An extended strand on a protein surface poses a double chemical problem. Its exposed amides and carbonyls need hydrogen-bond partners if they are to give up water, while the nonpolar side chains around it need a complementary surface. The conjugal transfer protein TrbA from Pasteurellaceae offers such a strand, flanked by helices that mix greasy and polar groups. The binder here is a 67-residue miniprotein.

Target sequence, possibly a single domain: MPYQELIACNVYAIMQSKNISQNALASKMGVSKSTLSLFMNCKTSPRLEFLSKLAFALDTPLSNLFLPQNLDKQAKYYYINLLANKDTTPETNKTTVIIDLTPEQIRKLQTII

Starting binder sequence: SPDHETYTVVIEIYLNKKGEVVLRVFEFDGNTLTLIAIGVFPEAKSPEEAVEIIKELFPDADFEVIQ

The two are predicted to dock like this:
């Protein structure tokens, strides 16, 4: 389970649903904008107390941040981007396509490469 | 029917050291990415051209590009 990406995605989804900006969240937590930004991009190893402050500032149980959720399209793309950037991909200049395909179309895609 | 069911696919497109367009294809299950194919895509001369070719191959598919 990619918990850090899952937590960041759940935070993103809650911020969207409650219309909370990243700047406002950082201010409410008493942390810098840079600290929160690094967390949201999965560039840090947050301690439990950071996650506790985060959950409190979002007015959500800490446990909800660890649970898979039904994501809307925007949050789903945010999560996919985190997973793709975390993975062993060495390239810094890449284009990522997200596309919904049938099994037949997937087989066709696999055939052309 | 199963044949009409769609799955989210993530395609990373980049240039290798030889200047060839490579596709890394993943299936997204709602939680993780699983690599299902990787290869050179010789029909495309650039990542931008590869995106256009993919759009042409699957014109009715729900499609999003991230850079």
């Amino acid at each position: 389970m990619p918990y850090q990406e899952l937590i960041a995605c759940n935070v993103y989804a809650i911020m969207q649903s409650k219309n909370i900006s990243q700047n406002a969240l950082a201010s409410k937590m008493g942390v810098s904008k840079s600290t929160l930004s690094l967390f949201m991009n999965c560039k840090t190893s947050p301690r439990l107390e950071f996650l506790s402050k985060l959950a409190f500032a979002l007015d959500t149980p800490l446990s909800n941040l660890f649970l898979p959720q039904n994501l809307d399209k925007q949050a789903k793309y945010y999560y996919i981007n985190l997973l793709a950037n975390k993975d062993t991909t060495p390239e810094t200049n890449k284009t990522t396509v997200i596309i919904d395909l049938t099994p037949e179309q997937i087989r066709k895609l696999q055939t052309i490469i | 029917s199963p044949d009409h069911e769609t799955y989210t696919v993530v395609i990373e497109i980049y240039l290798n050291k030889k200047g060839e367009v490579v596709l890394r294809v993943f299936e997204f299950d709602g939680n993780t990415l699983t690599l299902i194919a990787i290869g050179v895509f010789p029909e495309a001369k650039s990542p931008e051209e590869a995106v256009e070719i993919i759009k042409e191959l699957f014109p009715d598919a729900d499609f999003e590009v991230i850079q």

Every structure and every effect on binding described here is computed by a predictive model rather than measured.

At the outset, the binder's first and fourth strands pair with either edge of the target strand that runs from Thr95 to Leu101. The binder's Phe28 and Leu33 lie against the target helix bearing Tyr79 and Leu83, and its Phe58 reaches toward the helix bearing Leu109. Each round mutates the template, meaning the best design so far, and is judged against it.

Round 1 puts asparagine in place of Phe28 and leucine in place of Phe58, and predicted binding is reduced. The ring of Phe28 rests against the target's Lys76, Tyr79, Ile80 and Leu83, whereas the small, polar asparagine finds no lasting partner. Leu58 keeps the target's Leu101 and Gln105 but no longer reaches Ile99 or Leu109. Less buried nonpolar surface is a likely cause, though either mutation could be responsible. The template stays as it is.

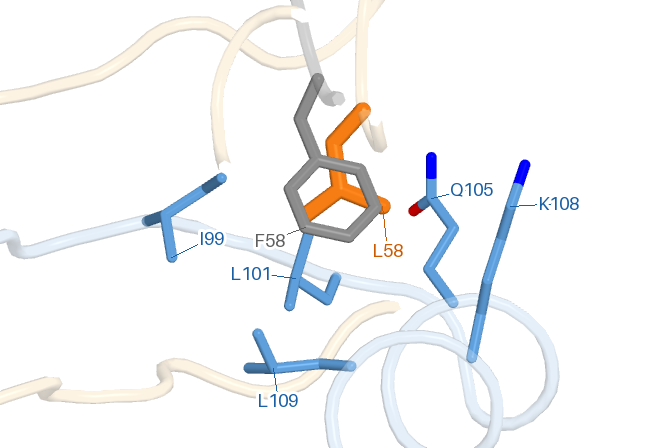
Leucine in place of Phe58 near the target's Ile99, Leu101, Gln105 and Leu109, with the old side chain gray, the new one orange and target residues blue. Each close-up shows one of several predicted models, with close polar atoms joined by dashes; the description keeps to bonds found in a majority of the models.

With tryptophan in place of Glu5 and glutamate in place of Pro47, round 2 scores level with the template. Either residue at loop position 5 only grazes the target. Glu47, in the binder's helix, meets the target's Lys94 and hydrogen-bonds to Thr95, which proline scarcely reaches. These bonds may do little more than replace bonds to water. Neither mutation is kept.

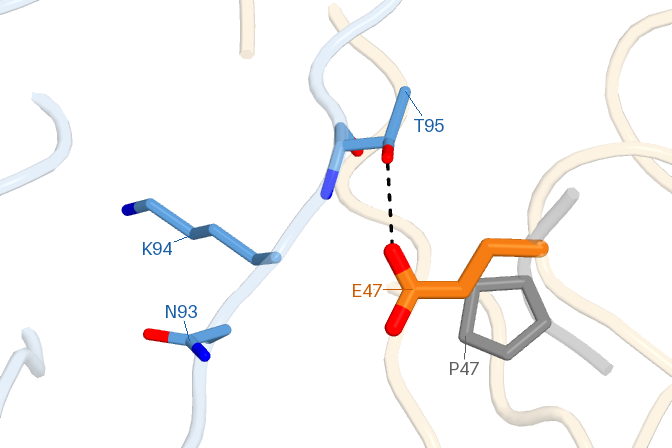
Glutamate in place of Pro47, with the target's Asn93, Lys94 and Thr95.

Round 3 tests phenylalanine in place of Val9, and predicted binding is unchanged. This first-strand residue retains its backbone bond to the target's Ile99 and its contacts with Leu101 and Ile106. The ring fits, but the binder's Val25 and Ala37 lose touch with the target's Leu109 and Ile113, suggesting that the bulk rearranges the packing without improving it. Valine stays.

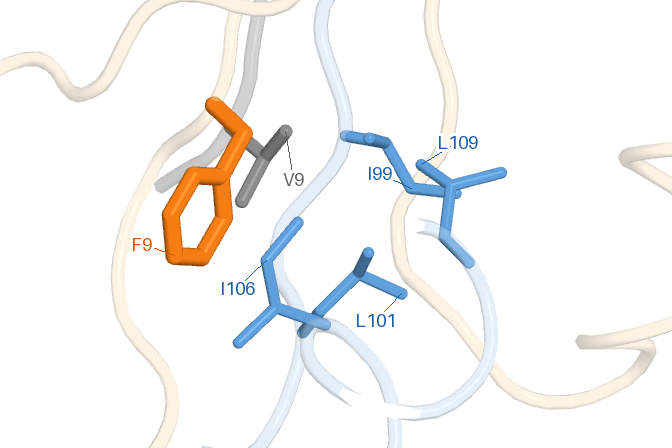
Phenylalanine in place of Val9, among the target's Ile99, Leu101, Ile106 and Leu109.

Serine in place of Asp3 and methionine in place of Ile36 bring no predicted change in round 4, and both are set aside. Position 3 goes from brushing the target's Thr102 to having no consistent contact. In the third strand, Met36 reaches the target's Ile106, but the backbone hydrogen bond from this position to Gln110 disappears, perhaps an even trade.

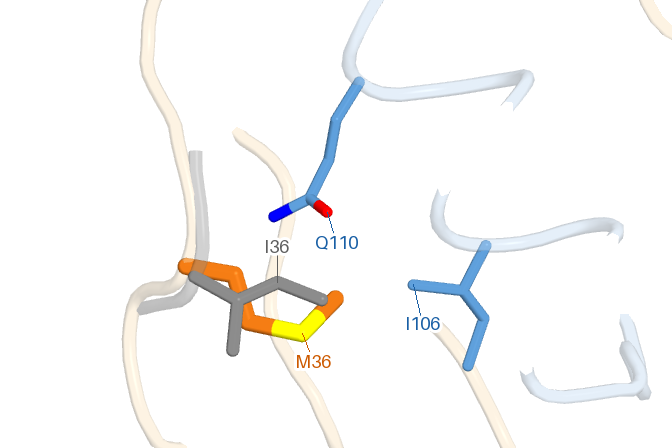
Methionine in place of Ile36, beside the target's Ile106 and Gln110.

In round 5, alanine in place of Thr6 and arginine in place of Ile38 leave the design scoring about the same. The shorter Ala6 still touches the target's Asp100 but gives up Leu101. Position 38 only skims the target's Ile113 in either form, so its new charge can probably remain in water. The template is retained.

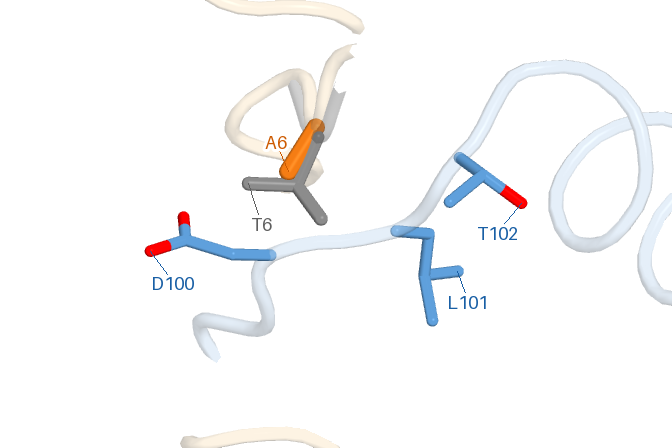
Alanine in place of Thr6, with the target's Asp100, Leu101 and Thr102.

Round 6 introduces lysine in place of Phe58 and arginine in place of Glu64, and predicted binding holds steady. Lys58 abandons the target's Ile99, Leu101 and Leu109, stays beside Gln105 and hydrogen-bonds to the backbone of Asp100. Arg64, like glutamate, lies against the target's Tyr77 and pairs with the backbone of Ile98. The binder's Asp62 loses its backbone bond to the target's Asp100 but also escapes the nearby like charge. Compensation is plausible, and the ring at position 58 appears dispensable in this setting. Neither mutation is adopted.

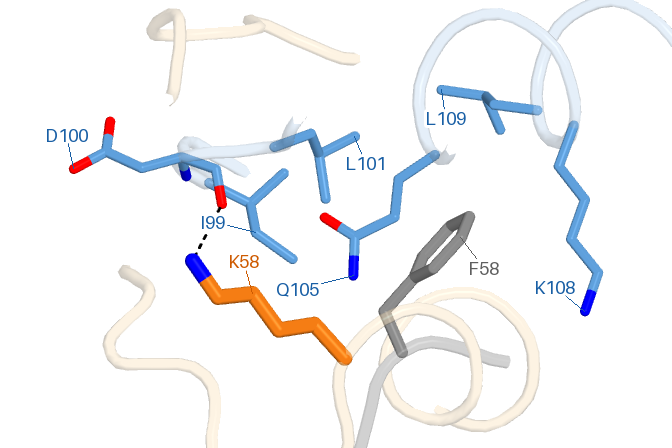
Lysine in place of Phe58, near the target's Ile99, Asp100, Leu101, Gln105 and Leu109.

Leucine in place of Ile36, in round 7, is also neutral in the prediction and is not kept. The backbone bond to the target's Gln110 gives way to glancing contact with Ile106 and Gln110, while the binder's Glu64 gains a salt bridge to the target's Lys73. Since methionine also sheds the Gln110 bond without a net penalty, it seems to contribute little.

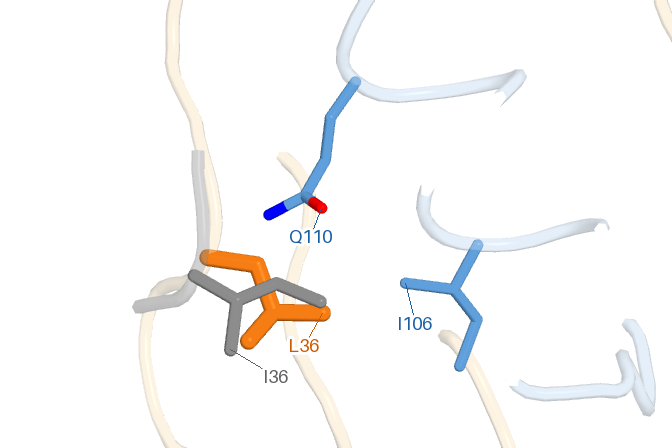
Leucine in place of Ile36, with the target's Ile106 and Gln110.

Round 8 puts asparagine in place of Glu12 and yields a predicted gain. From the first strand, glutamate forms a salt bridge with the target's Lys94. Asparagine instead nestles against the target's Ala84 and hydrogen-bonds to Asn85 and Thr96, and the binder's Arg24 gains a bond to the backbone of Ala84. A short, neutral amide can both donate and accept hydrogen bonds and is cheaper to bury than a carboxylate, which may explain why it suits this junction of target helix and strand. The design with Asn12 becomes the template.

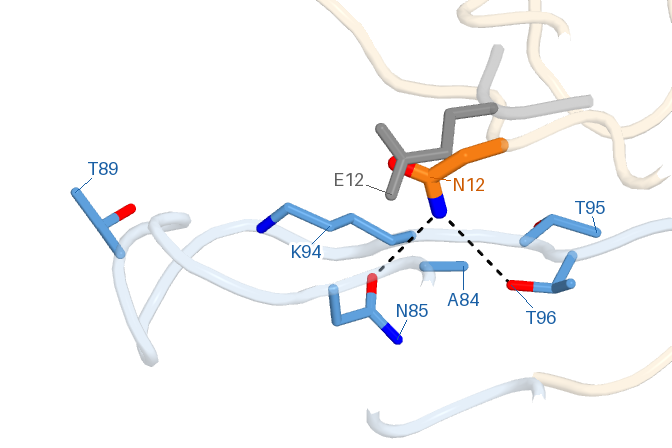
Asparagine in place of Glu12, with the target's Ala84, Asn85, Lys94 and Thr96.

In round 9, phenylalanine in place of Leu57 scores alongside the new template. The ring extends from the binder's helix onto the target's Lys108 and Ile112, which leucine only approaches. This added contact may be too exposed to matter, and leucine remains.

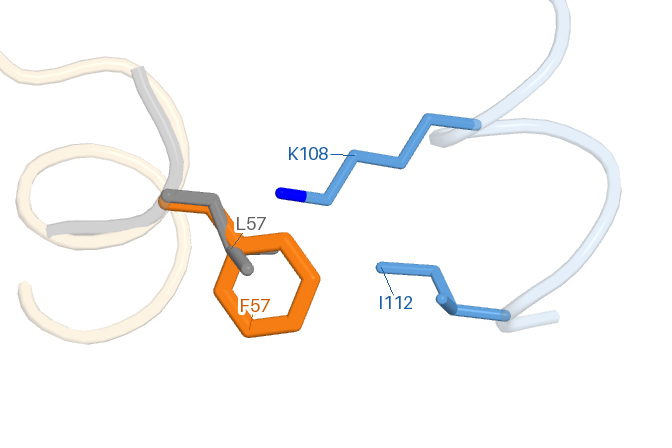
Phenylalanine in place of Leu57, beside the target's Lys108 and Ile112.

Predicted binding is unchanged in round 10, with leucine in place of Ile11. The backbone bond to the target's Val97 survives, while the side chain shifts from the target's Leu109 to Val97 itself. The binder's Asn12 also loses its bond to the target's Thr96. Either isomer apparently serves this nonpolar spot, and the template keeps isoleucine.

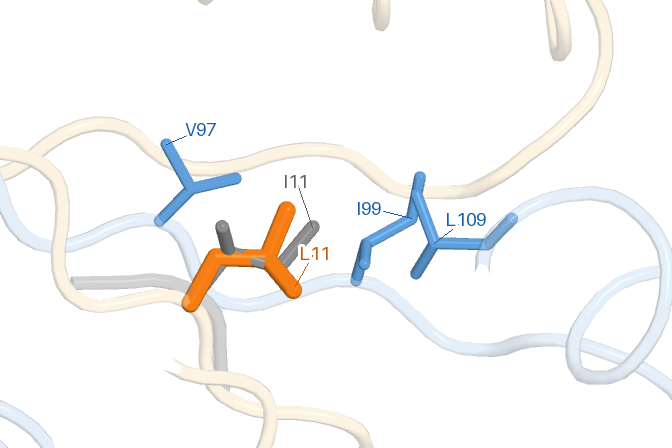
Leucine in place of Ile11, with the target's Val97, Ile99 and Leu109.

Round 11 tries methionine in place of Leu33, which is predicted to destabilize the complex. Both side chains reach from the third strand to the target's Leu83 and Ala84, so the contacts do not explain the loss. Methionine may fit less snugly, or pay more to immobilize its flexible chain. Leu33 is retained.

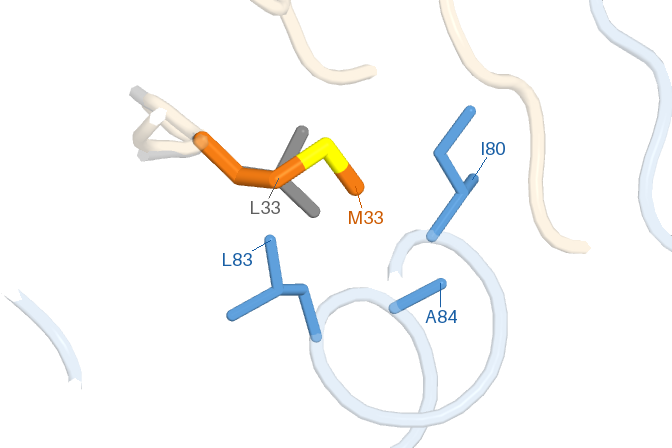
Methionine in place of Leu33, near the target's Ile80, Leu83 and Ala84.

Glutamine in place of Glu5 makes no appreciable predicted difference in round 12. Both residues sit at the fringe of the target's Leu101, Thr102 and Pro103. Together with the earlier tryptophan, this suggests a position indifferent to charge and size. The mutation is dropped.

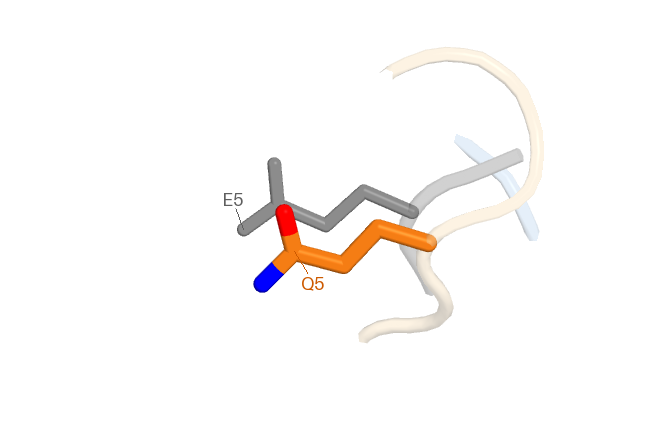
Glutamine in place of Glu5, with no target residue close enough to be drawn.

Round 13, with isoleucine in place of Phe28, scores below the template. The second-strand ring lies against the target's Tyr79 and Ile80, but isoleucine makes no persistent contact. The binder's Asn12 also loses the target's Ala84 and Asn85, and Arg24 loses its bond to Ala84. Because isoleucine is itself nonpolar, the ring's reach and flat shape are probably what count. This fits the asparagine result in round 1, and Phe28 stays.

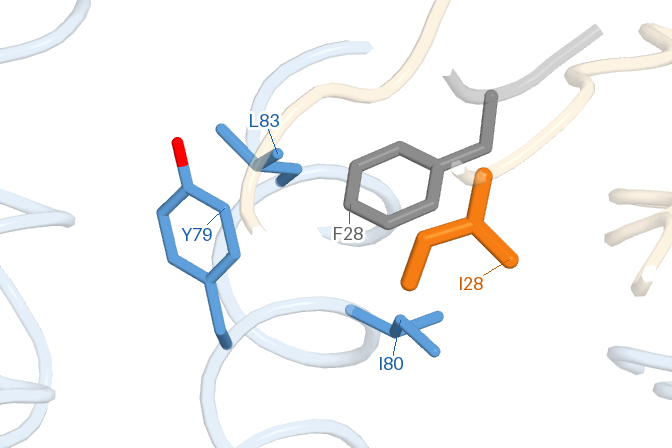
Isoleucine in place of Phe28, with the target's Tyr79, Ile80 and Leu83.

Asparagine in place of Asp3 and glutamate in place of Arg24 give a predicted loss in round 14. Position 3 forfeits only a faint contact with the target's Thr102. In the second strand, Glu24 cannot donate arginine's hydrogen bond to the backbone of the target's Ala84, and it brings negative charge near Asp87. The binder's Asn12 again parts from the target's Ala84 and Asn85. The charge reversal is the likelier cause, though it is not tested alone. Both mutations are discarded.

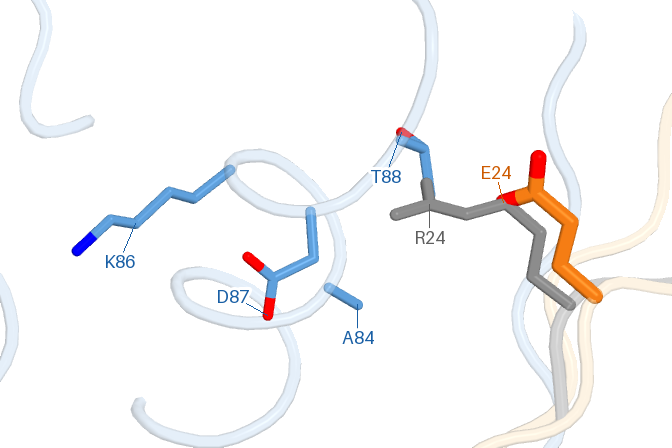
Glutamate in place of Arg24, near the target's Ala84, Lys86, Asp87 and Thr88.

In round 15, glutamate takes the place of Ile54 and methionine that of Phe63, and predicted binding is improved. Helix position 54 stays marginal, skirting the target's Val97 instead of Ile99. In the loop before the fourth strand, Met63 touches both Val97 and Ile99, where the template's phenylalanine touches only Ile99. The binder's Phe28 also regains the target's Lys76. A flexible side chain may follow the target strand more closely than a rigid ring, but the credit belongs to the pair. Both mutations join Asn12 in the template.

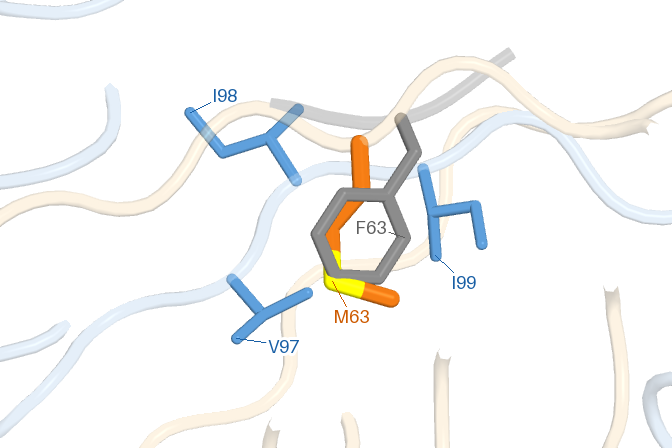
Methionine in place of Phe63, with the target's Val97, Ile98 and Ile99.

Round 16 combines phenylalanine in place of Tyr14 with tyrosine in place of Gly30, and the predicted loss is large. Phe14 settles against the target's Glu91, whereas Tyr14 only grazes Thr92 through Lys94. Position 30 has no regular target partner before or after. Nearby, the binder's Asn31 loses the target's Met1, and Asn12 loses its bond to Asn85. Glycine permits backbone angles that tyrosine resists, so a distorted loop is possible, but the direct contacts do not account for so large an effect. The template stands.

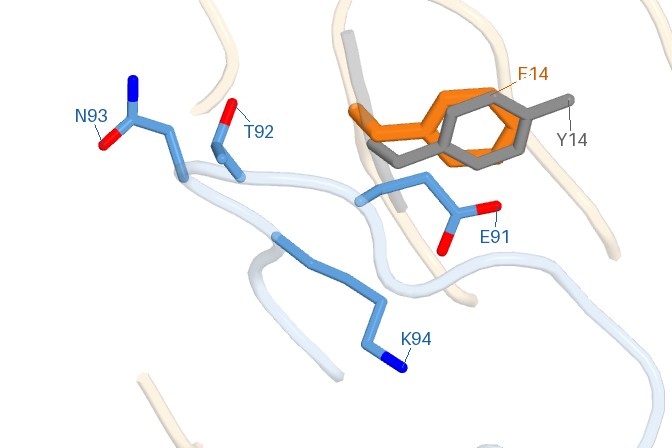
Phenylalanine in place of Tyr14, beside the target's Glu91, Thr92, Asn93 and Lys94.

Round 17 tests arginine in place of Ile38 on its own, and predicted binding is essentially the same. As in round 5, this third-strand residue hardly reaches the target's Ile113, consistent with a position outside the buried interface. Arginine is not carried forward.

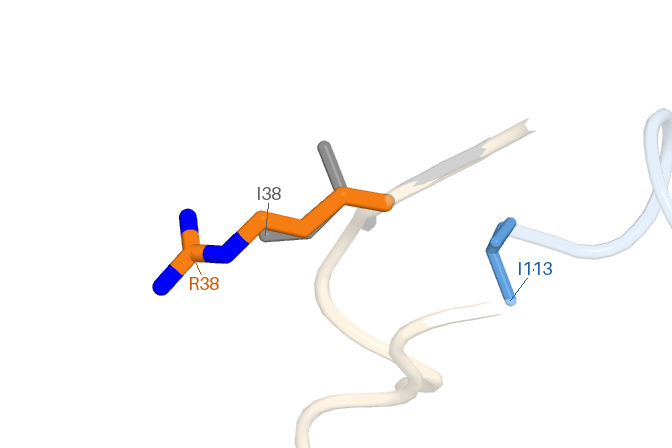
Arginine in place of Ile38, with the target's Ile113.

With isoleucine in place of both Leu33 and Ala37, round 18 scores far below the template. Ile33 leaves the target's Leu83 and Ala84 for Tyr79, while Ile37 makes fuller contact with Ile113. The binder's Asn31 loses its contact with the target's Met1 and its backbone bond to Tyr79, and Asn12 loses Asn85. Branching close to the backbone may spoil the fit at position 33, which also disfavors methionine, although crowding at position 37 cannot be excluded. Neither mutation is kept.

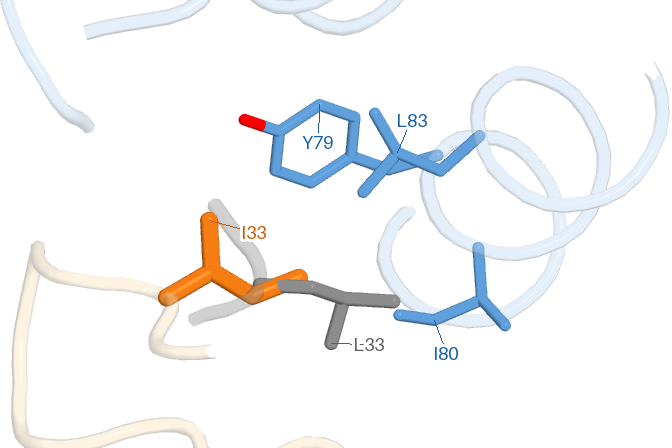
Isoleucine in place of Leu33, with the old binder overlaid on the new pose and the target's Tyr79, Ile80 and Leu83 drawn.

The best design overall is the template from round 15, carrying asparagine in place of Glu12, glutamate in place of Ile54 and methionine in place of Phe63. It scores far above the starting binder, and its interface is predicted with confidence.

Final binder sequence: SPDHETYTVVINIYLNKKGEVVLRVFEFDGNTLTLIAIGVFPEAKSPEEAVEIEKELFPDADMEVIQ

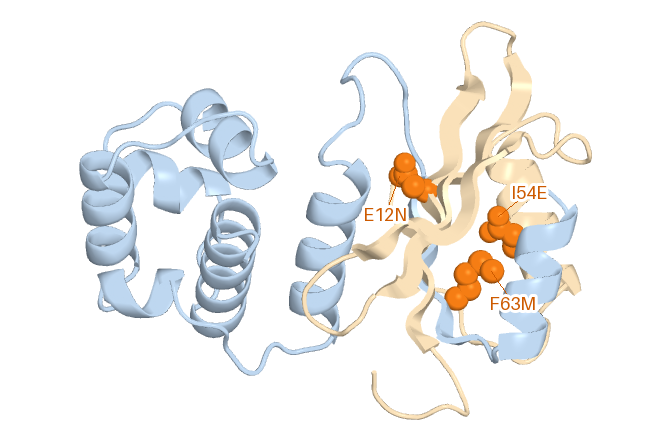
The whole final complex, with the target pale blue, the binder pale orange and the side chains that differ from the start shown as orange spheres.

For this target, the predictions favor a binder that pairs with both edges of the exposed strand. The binder's Tyr7, Val9, Ile11 and Ile13 supply backbone bonds on one side, and Glu64 and Ile66 on the other. Nonpolar side chains at positions 9, 11 and 63 cover the target's Val97, Ile99, Leu101, Ile106 and Leu109, with some latitude in shape. Methionine at 63 is favored in combination with glutamate at 54.

The modelled preferences are sharpest along the target's stretch from Tyr79 to Asn85. It calls for an aromatic ring at binder position 28, leucine at 33 and a short, neutral amide at 12 that can reach the target's Asn85 and Thr96. Smaller side chains at 28 and methionine at 33 are disfavored. Glutamate at 24, tyrosine at 30 with phenylalanine at 14, and isoleucine at both 33 and 37 also warrant caution, although each comes from a paired test. Changes at the rim, including positions 5, 36, 38 and 57, offer no predicted gain, even when they add contacts.